The target was a PIN domain nuclease from Thermoprotei.

Target sequence: MNLLFDASALLNIIRRKRRKAFNILVGNYILDLTFYEIGNAIWKETKLQKRIEVDEASKLLKTISIIKDKMQMLRAENLVVVFKIAYELGITFYDASYIVAAAGNNLFLVTDDKKLISKLEQSKDTLKEILGSEVKVMTSLELTRGG

Starting minibinder sequence: EEPEENLSIADKIARTIEEHPGENEDIEDEVSPENKKVYREFAKSYDDAAPVMAKGSKKRRAAKKAAAQ

Predicted starting complex, target first:
Amino acid sequence: MNLLFDASALLNIIRRKRRKAFNILVGNYILDLTFYEIGNAIWKETKLQKRIEVDEASKLLKTISIIKDKMQMLRAENLVVVFKIAYELGITFYDASYIVAAAGNNLFLVTDDKKLISKLEQSKDTLKEILGSEVKVMTSLELTRGG
Amino acid sequence: EEPEENLSIADKIARTIEEHPGENEDIEDEVSPENKKVYREFAKSYDDAAPVMAKGSKKRRAAKKAAAQ
């Protein structure tokens, strides 16, 4: 099974599975935008919200950078299709990029964004019409259930 | 004891470490040979970060407790 992780799922797997996260993530997929999303989220918590210290942020980013080198990075392609998906589903352009990448590469999308999961469930016919397939999705908890 | 919605990413990690201290088994024997070096770097980096996050989380909890009094 080949998996595409968004920022939410990647961070939750590292948090919950710790060292075991390595074998879950290695060889699997992210988008080119995923690590910018992670970096921006950490920056907001550090600089704007002041809810973590700079040295904590730096060490977390270092750990994430190490696993990044063993993941496969996809990039957004077919921007018109991404836009159509974002528009028809009422989701962000970034979320639609994950959907299009998953469909185009036969990947299972791993996300902890409940709203995105709900939109995928409601939109199977629309996705089949635009992309030629449904996009399978699970949470990081479902992926790691049982061990 | 803080609700999860008030926790930063670092505080969530610190909580996991504090609540599940024995759930960080080394898995090097399960890592493919070509990935063992990077796995060791990942594991060391995680282990180096853990005490820093635990200390920062304790400091933030103490500051919140003081402000609430």

All structures and binding outcomes described here were predicted, and none were measured.

Trial 1 swapped T to I at position 16, S to W at position 45 and R to D at position 60 of the binder, and came out far behind in the prediction. W45 reached target K62 and I66, but I16 lost target R15 and the binder shifted. D60 gave up the arginine's hydrogen bond to the target R51 backbone and its salt bridge to target E56. Reversing a charge near that glutamate was a plausible cost, though it was not tested alone.

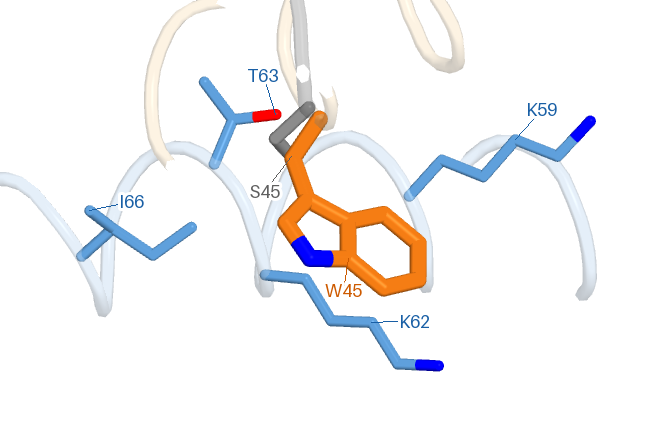
S to W at position 45, with the old side chain in gray, the new one in orange and target K59, K62, T63 and I66 in blue. Only one of the repeated predictions is pictured each time, with dashes for its possible hydrogen bonds; the text goes by what most predictions agree on, which may be fewer bonds.

In trial 2, Y to F at position 46 was computed to be unfavorable. The ring, on the binder's second helix, still lay against target I14, R18 and T63 and also reached R19, while binder I13 lost target L60. Only the hydroxyl had been removed, which suggested that a polar tip suited this arginine-lined site.

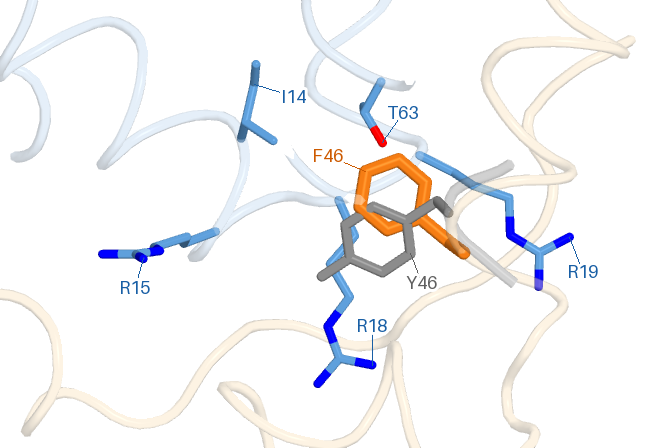
Y to F at position 46, among target I14, R15, R18, R19 and T63.

Trial 3 paired K to R at position 12 with V to A at position 52 and came out behind in the prediction. R12 formed a salt bridge with target D113 in place of the lysine's contact with R15, and A52 kept target E56 but lost K59. The binder moved, breaking the salt bridge from its E4 to target R15 and hydrogen bonds from its N-terminal loop to target R51.

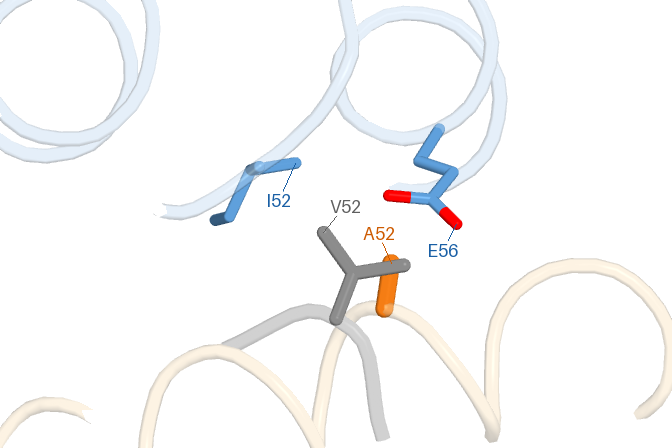
V to A at position 52, near target I52 and E56, with the old binder overlaid on the new pose.

Trial 4 combined L to M at position 7, E to I at position 23 and E to Q at position 25. The set was computed to be strongly unfavorable, and no reliable binding mode emerged. L7 had made a backbone hydrogen bond to target R51, while the loop glutamates had only grazed target R18, R19 and K20. Their charge may still have complemented that basic stretch.

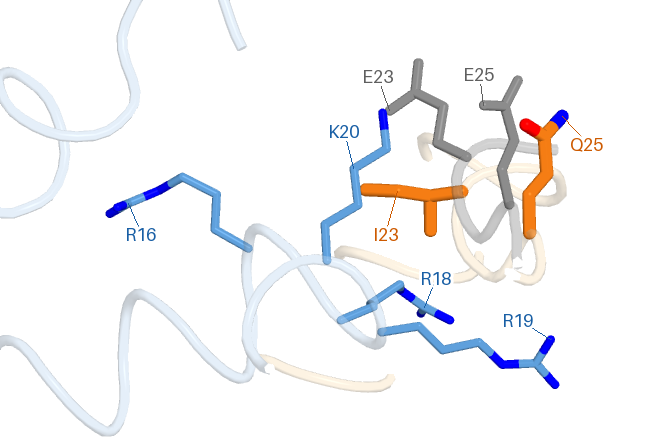
E to I at position 23 and E to Q at position 25, near target R16, R18, R19 and K20.

With L to D at position 7, S to H at position 8 and N to V at position 35, trial 5 fell far behind in the prediction. The binder could not be placed with confidence. Previously, L7 and S8 had hydrogen-bonded to target R51, and N35 had rested on target F22 while bonding to K70. A valine side chain cannot make such a bond, which was one possible cause.

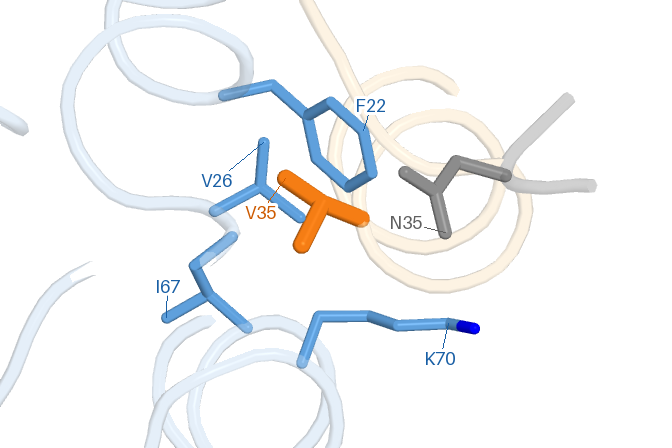
N to V at position 35, overlaid on the earlier pose beside target F22, V26, I67 and K70.

Trial 6 swapped P to A at position 21, Y to S at position 46 and R to L at position 60, and was computed to be highly unfavorable. The complex became uncertain. P21 had been peripheral, so the likelier costs were losing the aromatic ring against target I14 and R18 and the positive charge paired with target E56.

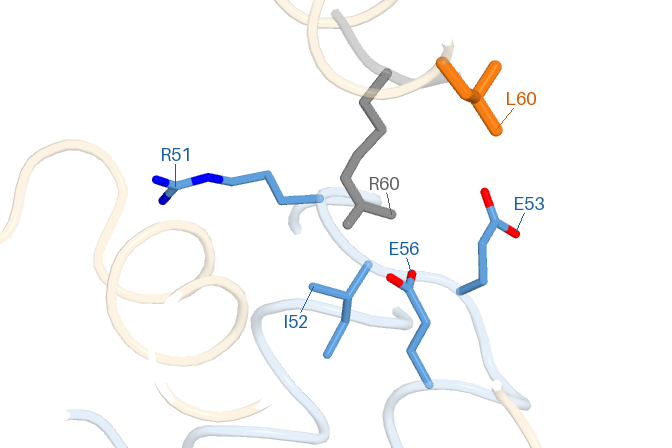
R to L at position 60, overlaid on the earlier pose beside target R51, I52, E53 and E56.

D to P at position 48 put trial 7 far behind in the prediction. The aspartate had only brushed target K59, too little to explain why no dependable complex was found. Proline lacks a backbone amide hydrogen and probably disrupted the binder's second helix, which carried much of the interface.

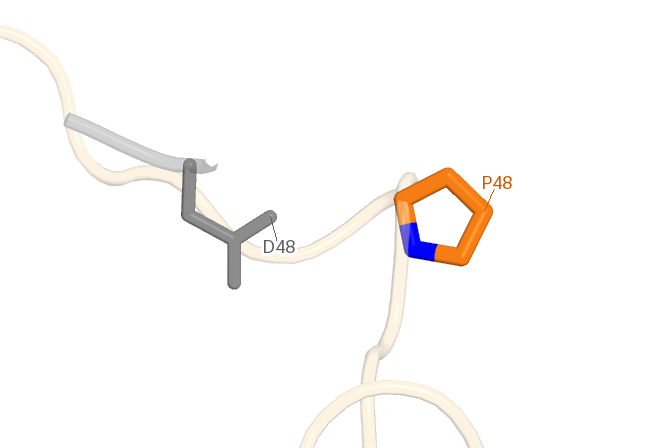
D to P at position 48 of the binder.

In trial 8, E to Q at position 25 and Y to R at position 46 were together computed to be very unfavorable. The binder's placement was unresolved. The swaps removed an acid near target R19 and K20 and replaced the ring against target I14 and R18 with a positive side chain, so repulsion from this basic patch was a reasonable explanation.

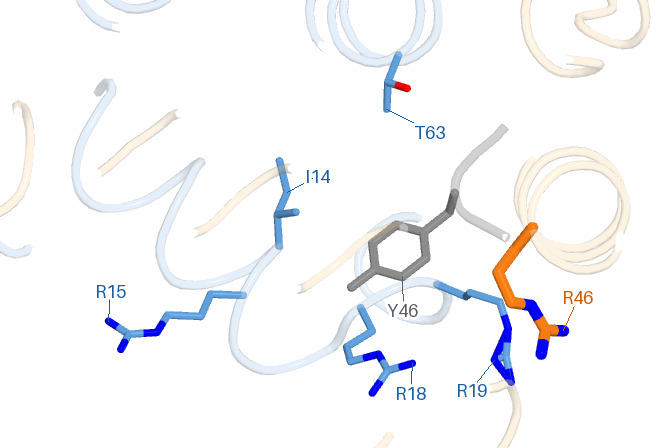
Y to R at position 46, among target I14, R15, R18, R19 and T63.

Trial 9 swapped E to L at position 30 and V to A at position 52. It came out ahead in the prediction and became the best design so far. L30 kept the loop's backbone hydrogen bond to target N23, and the smaller A52 drew back from target E56 and K59. Nearby, binder D48 gained a salt bridge to target K59 and binder M53 reached target I52, although some contacts elsewhere lapsed. Neither swap could be credited alone, and the same alanine had been part of the unfavorable pair in trial 3.

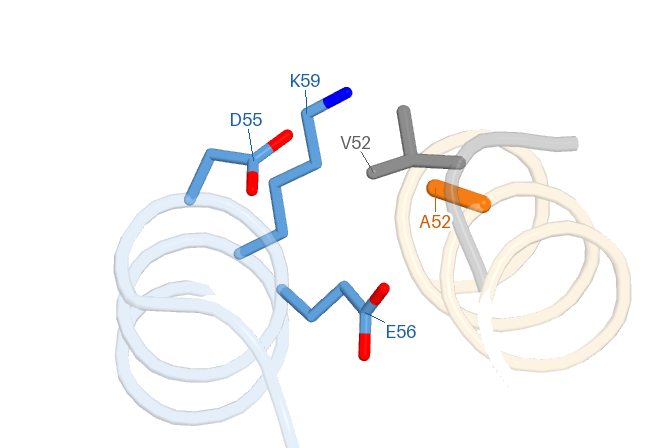
V to A at position 52, near target D55, E56 and K59.

Trial 10 added L to I at position 7, S to V at position 8 and D to N at position 48 to that design, and landed far behind it in the prediction. The swapped loop residues largely let go of target R51, and neutral N48 lost the salt bridge to target K59. As the binder shifted, its I9 also lost a backbone hydrogen bond to target E45. Adjacent beta-branched residues may have distorted the loop.

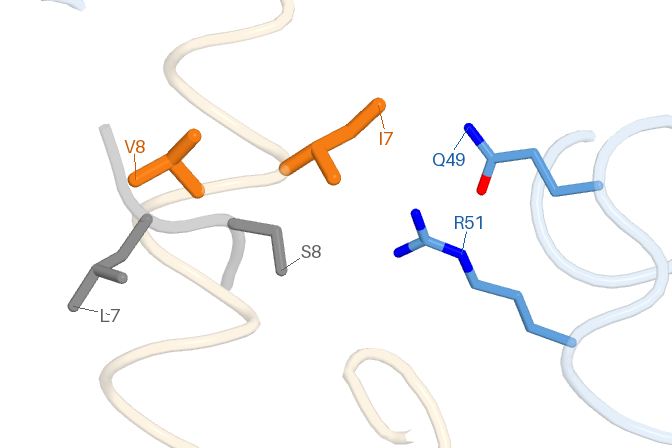
L to I at position 7 and S to V at position 8, near target Q49 and R51, with the old binder overlaid on the new pose.

Trial 11 made the swaps A to M at position 10, E to D at position 41 and D to L at position 47. They were computed to be strongly unfavorable and gave no trustworthy complex. Leucine could not replace the salt bridge from binder D47 to target R19. Methionine may also have crowded target I52 and E56, and the shorter D41 may have fallen short of target I66.

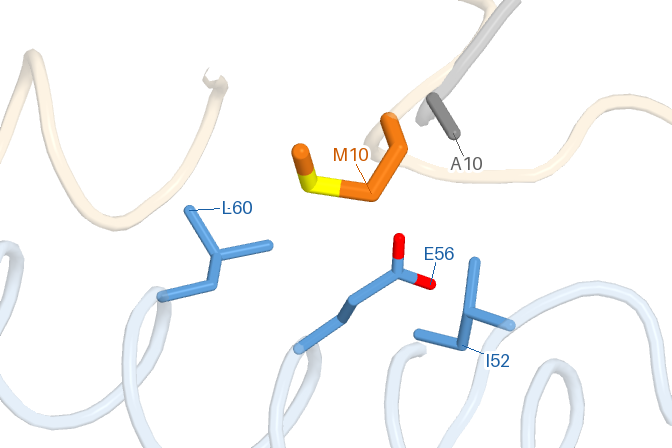
A to M at position 10, near target I52, E56 and L60.

In trial 12, I to F at position 13, A to V at position 43 and M to A at position 53 came out behind in the prediction. F13 extended its contacts from target R15 to I14 and L60, and V43 stayed against target R19. However, A53 lost most of the methionine's packing against target I52, E56 and L60, and binder N24 lost its hydrogen bonds to target R19. These losses may have outweighed the added packing.

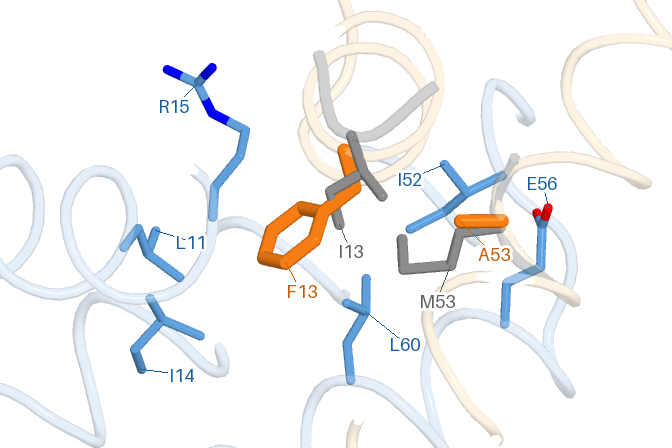
I to F at position 13 and M to A at position 53, with target L11, I14, R15, I52, E56 and L60.

Trial 13 paired E to W at position 25 with A to E at position 43 and was computed to be highly unfavorable, leaving the binding mode in doubt. In the best design so far, E25 formed a salt bridge with target K20, which tryptophan could not keep. A43 sat against target R19, where a glutamate may have been too large despite its complementary charge.

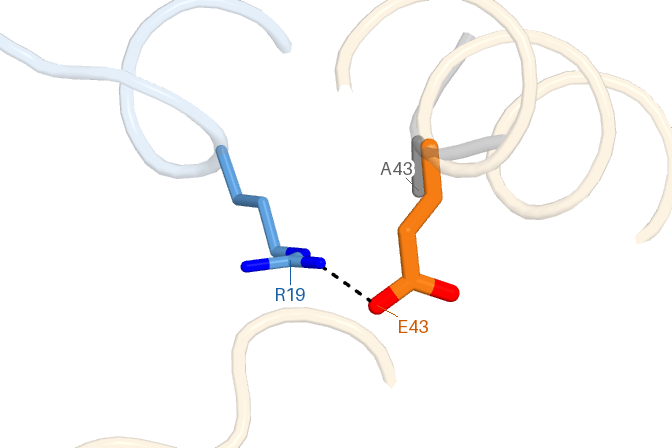
A to E at position 43, beside target R19.

Trial 14 applied Y to F at position 46 to the best design so far, and the variant came out behind in the prediction. The ring kept target I14, R18 and T63, but binder D48 lost target K59 and binder M53 lost target I52. As in trial 2, the hydroxyl appeared useful, although the local contacts did not show why.

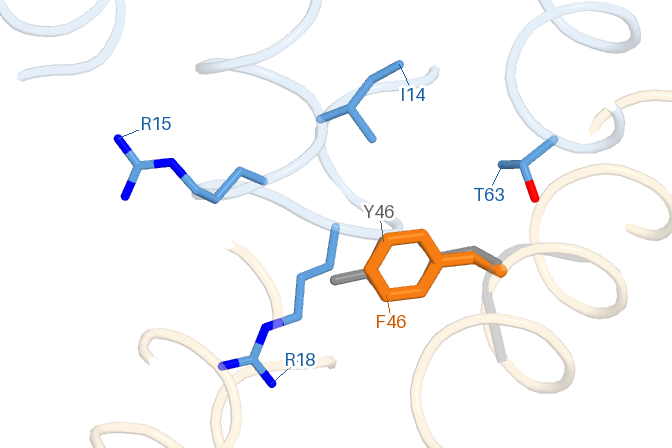
Y to F at position 46, among target I14, R15, R18 and T63.

In trial 15, I to F at position 13 was computed to be favorable and was carried forward. From the binder's first helix, isoleucine had rested only against target R15, whereas phenylalanine also reached I14 and L60. The larger ring probably filled this hydrophobic patch more completely. The result implied that the setback in trial 12 came from one or both of the accompanying swaps.

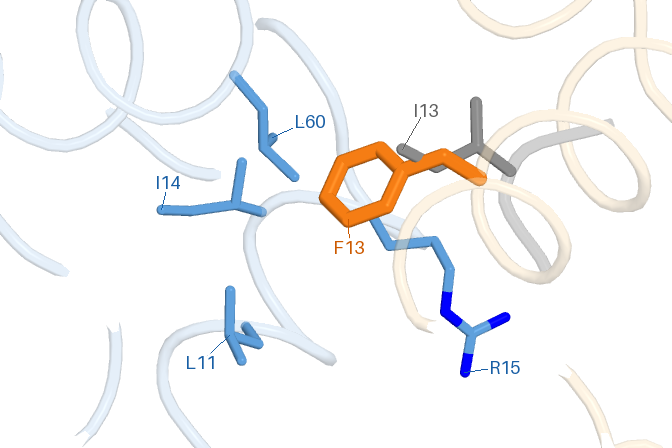
I to F at position 13, among target L11, I14, R15 and L60.

Trial 16 combined K to R at position 12, K to E at position 37 and P to K at position 51. The variant came out ahead in the prediction, and all three swaps were kept. R12 lay against target R15 as the lysine had, and positions 37 and 51 made no lasting target contact before or after. Elsewhere, binder Y46 gained hydrogen bonds to target R18 and T63. Removing a proline may have regularized the second helix, but no swap was isolated.

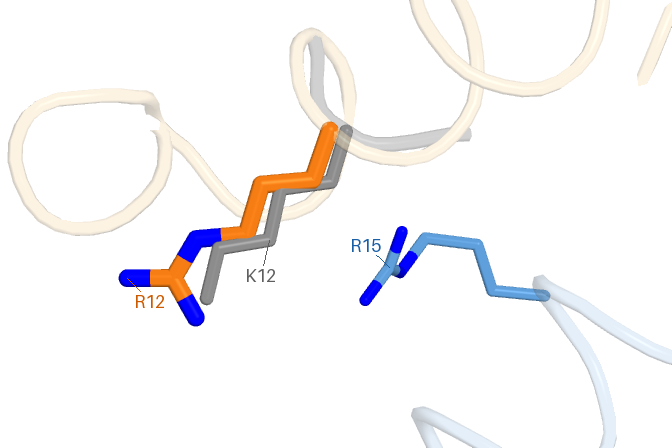
K to R at position 12, beside target R15.

Trial 17 swapped I to A at position 17, N to E at position 24 and M to V at position 53, a set computed to be unfavorable. E24 traded a backbone hydrogen bond to target R19 for a salt bridge, A17 remained marginal, and V53 still met target E56 and L60. Binder Y46 lost its new hydrogen bonds to target R18 and T63 while gaining one to the R15 backbone. These exchanges pointed to no clear cause.

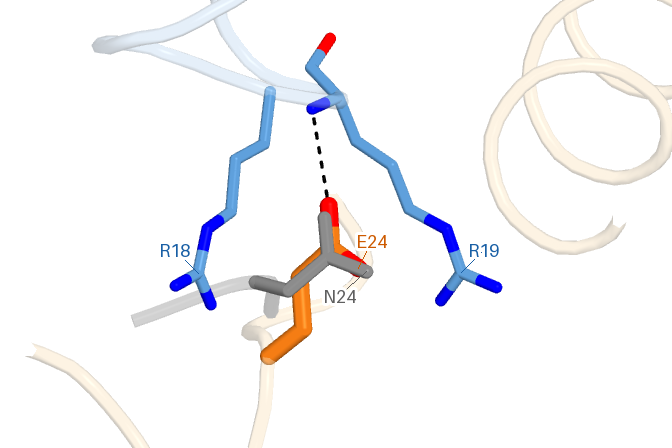
N to E at position 24, beside target R18 and R19.

In trial 18, H to Y at position 20 was computed to be roughly neutral and was not kept. Both residues bonded to target R18 through the loop backbone, which probably explained why the side chain mattered little.

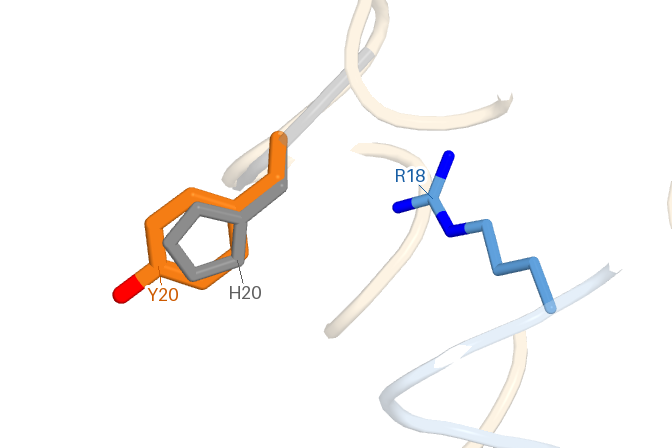
H to Y at position 20, beside target R18.

The best design overall came from trial 16 and stood far ahead of the start in the prediction, with a confidently modelled interface. It carried K to R at position 12, I to F at position 13, E to L at position 30, K to E at position 37, P to K at position 51 and V to A at position 52.

Final sequence: EEPEENLSIADRFARTIEEHPGENEDIEDLVSPENKEVYREFAKSYDDAAKAMAKGSKKRRAAKKAAAQ

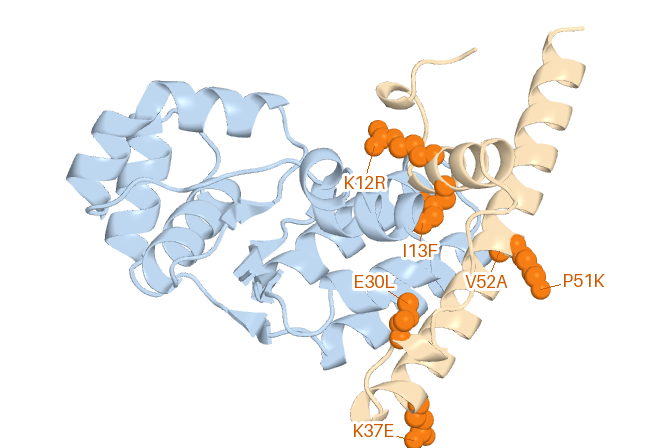
The whole final complex, with the target in pale blue, the binder in pale orange and side chains that differ from the start as orange spheres.

Overall, the predictions favored a binder with an aromatic and hydrophobic center: F13 against target I14, R15 and L60, Y46 with its hydroxyl against target I14 and R18, and M53 against target E56 and L60. Single swaps supported the choices at positions 13 and 46. Binder V31, V38, Y39 and F42 covered target F22 but were never varied.

Around that center, the favored design matched the target's charges, with acidic E25 and D47 facing target K20 and R19 and basic R60 facing target E56. Small polar N24, N35 and S45 hydrogen-bonded to target R19, K70 and T63, respectively, and the N-terminal loop held target R51. The predictions argued directly against proline at position 48 and phenylalanine at position 46. With less certainty, because the swaps came in groups, they also disfavored removing those charge pairs, altering positions 7 and 8, enlarging A10 or A43, and shortening M53.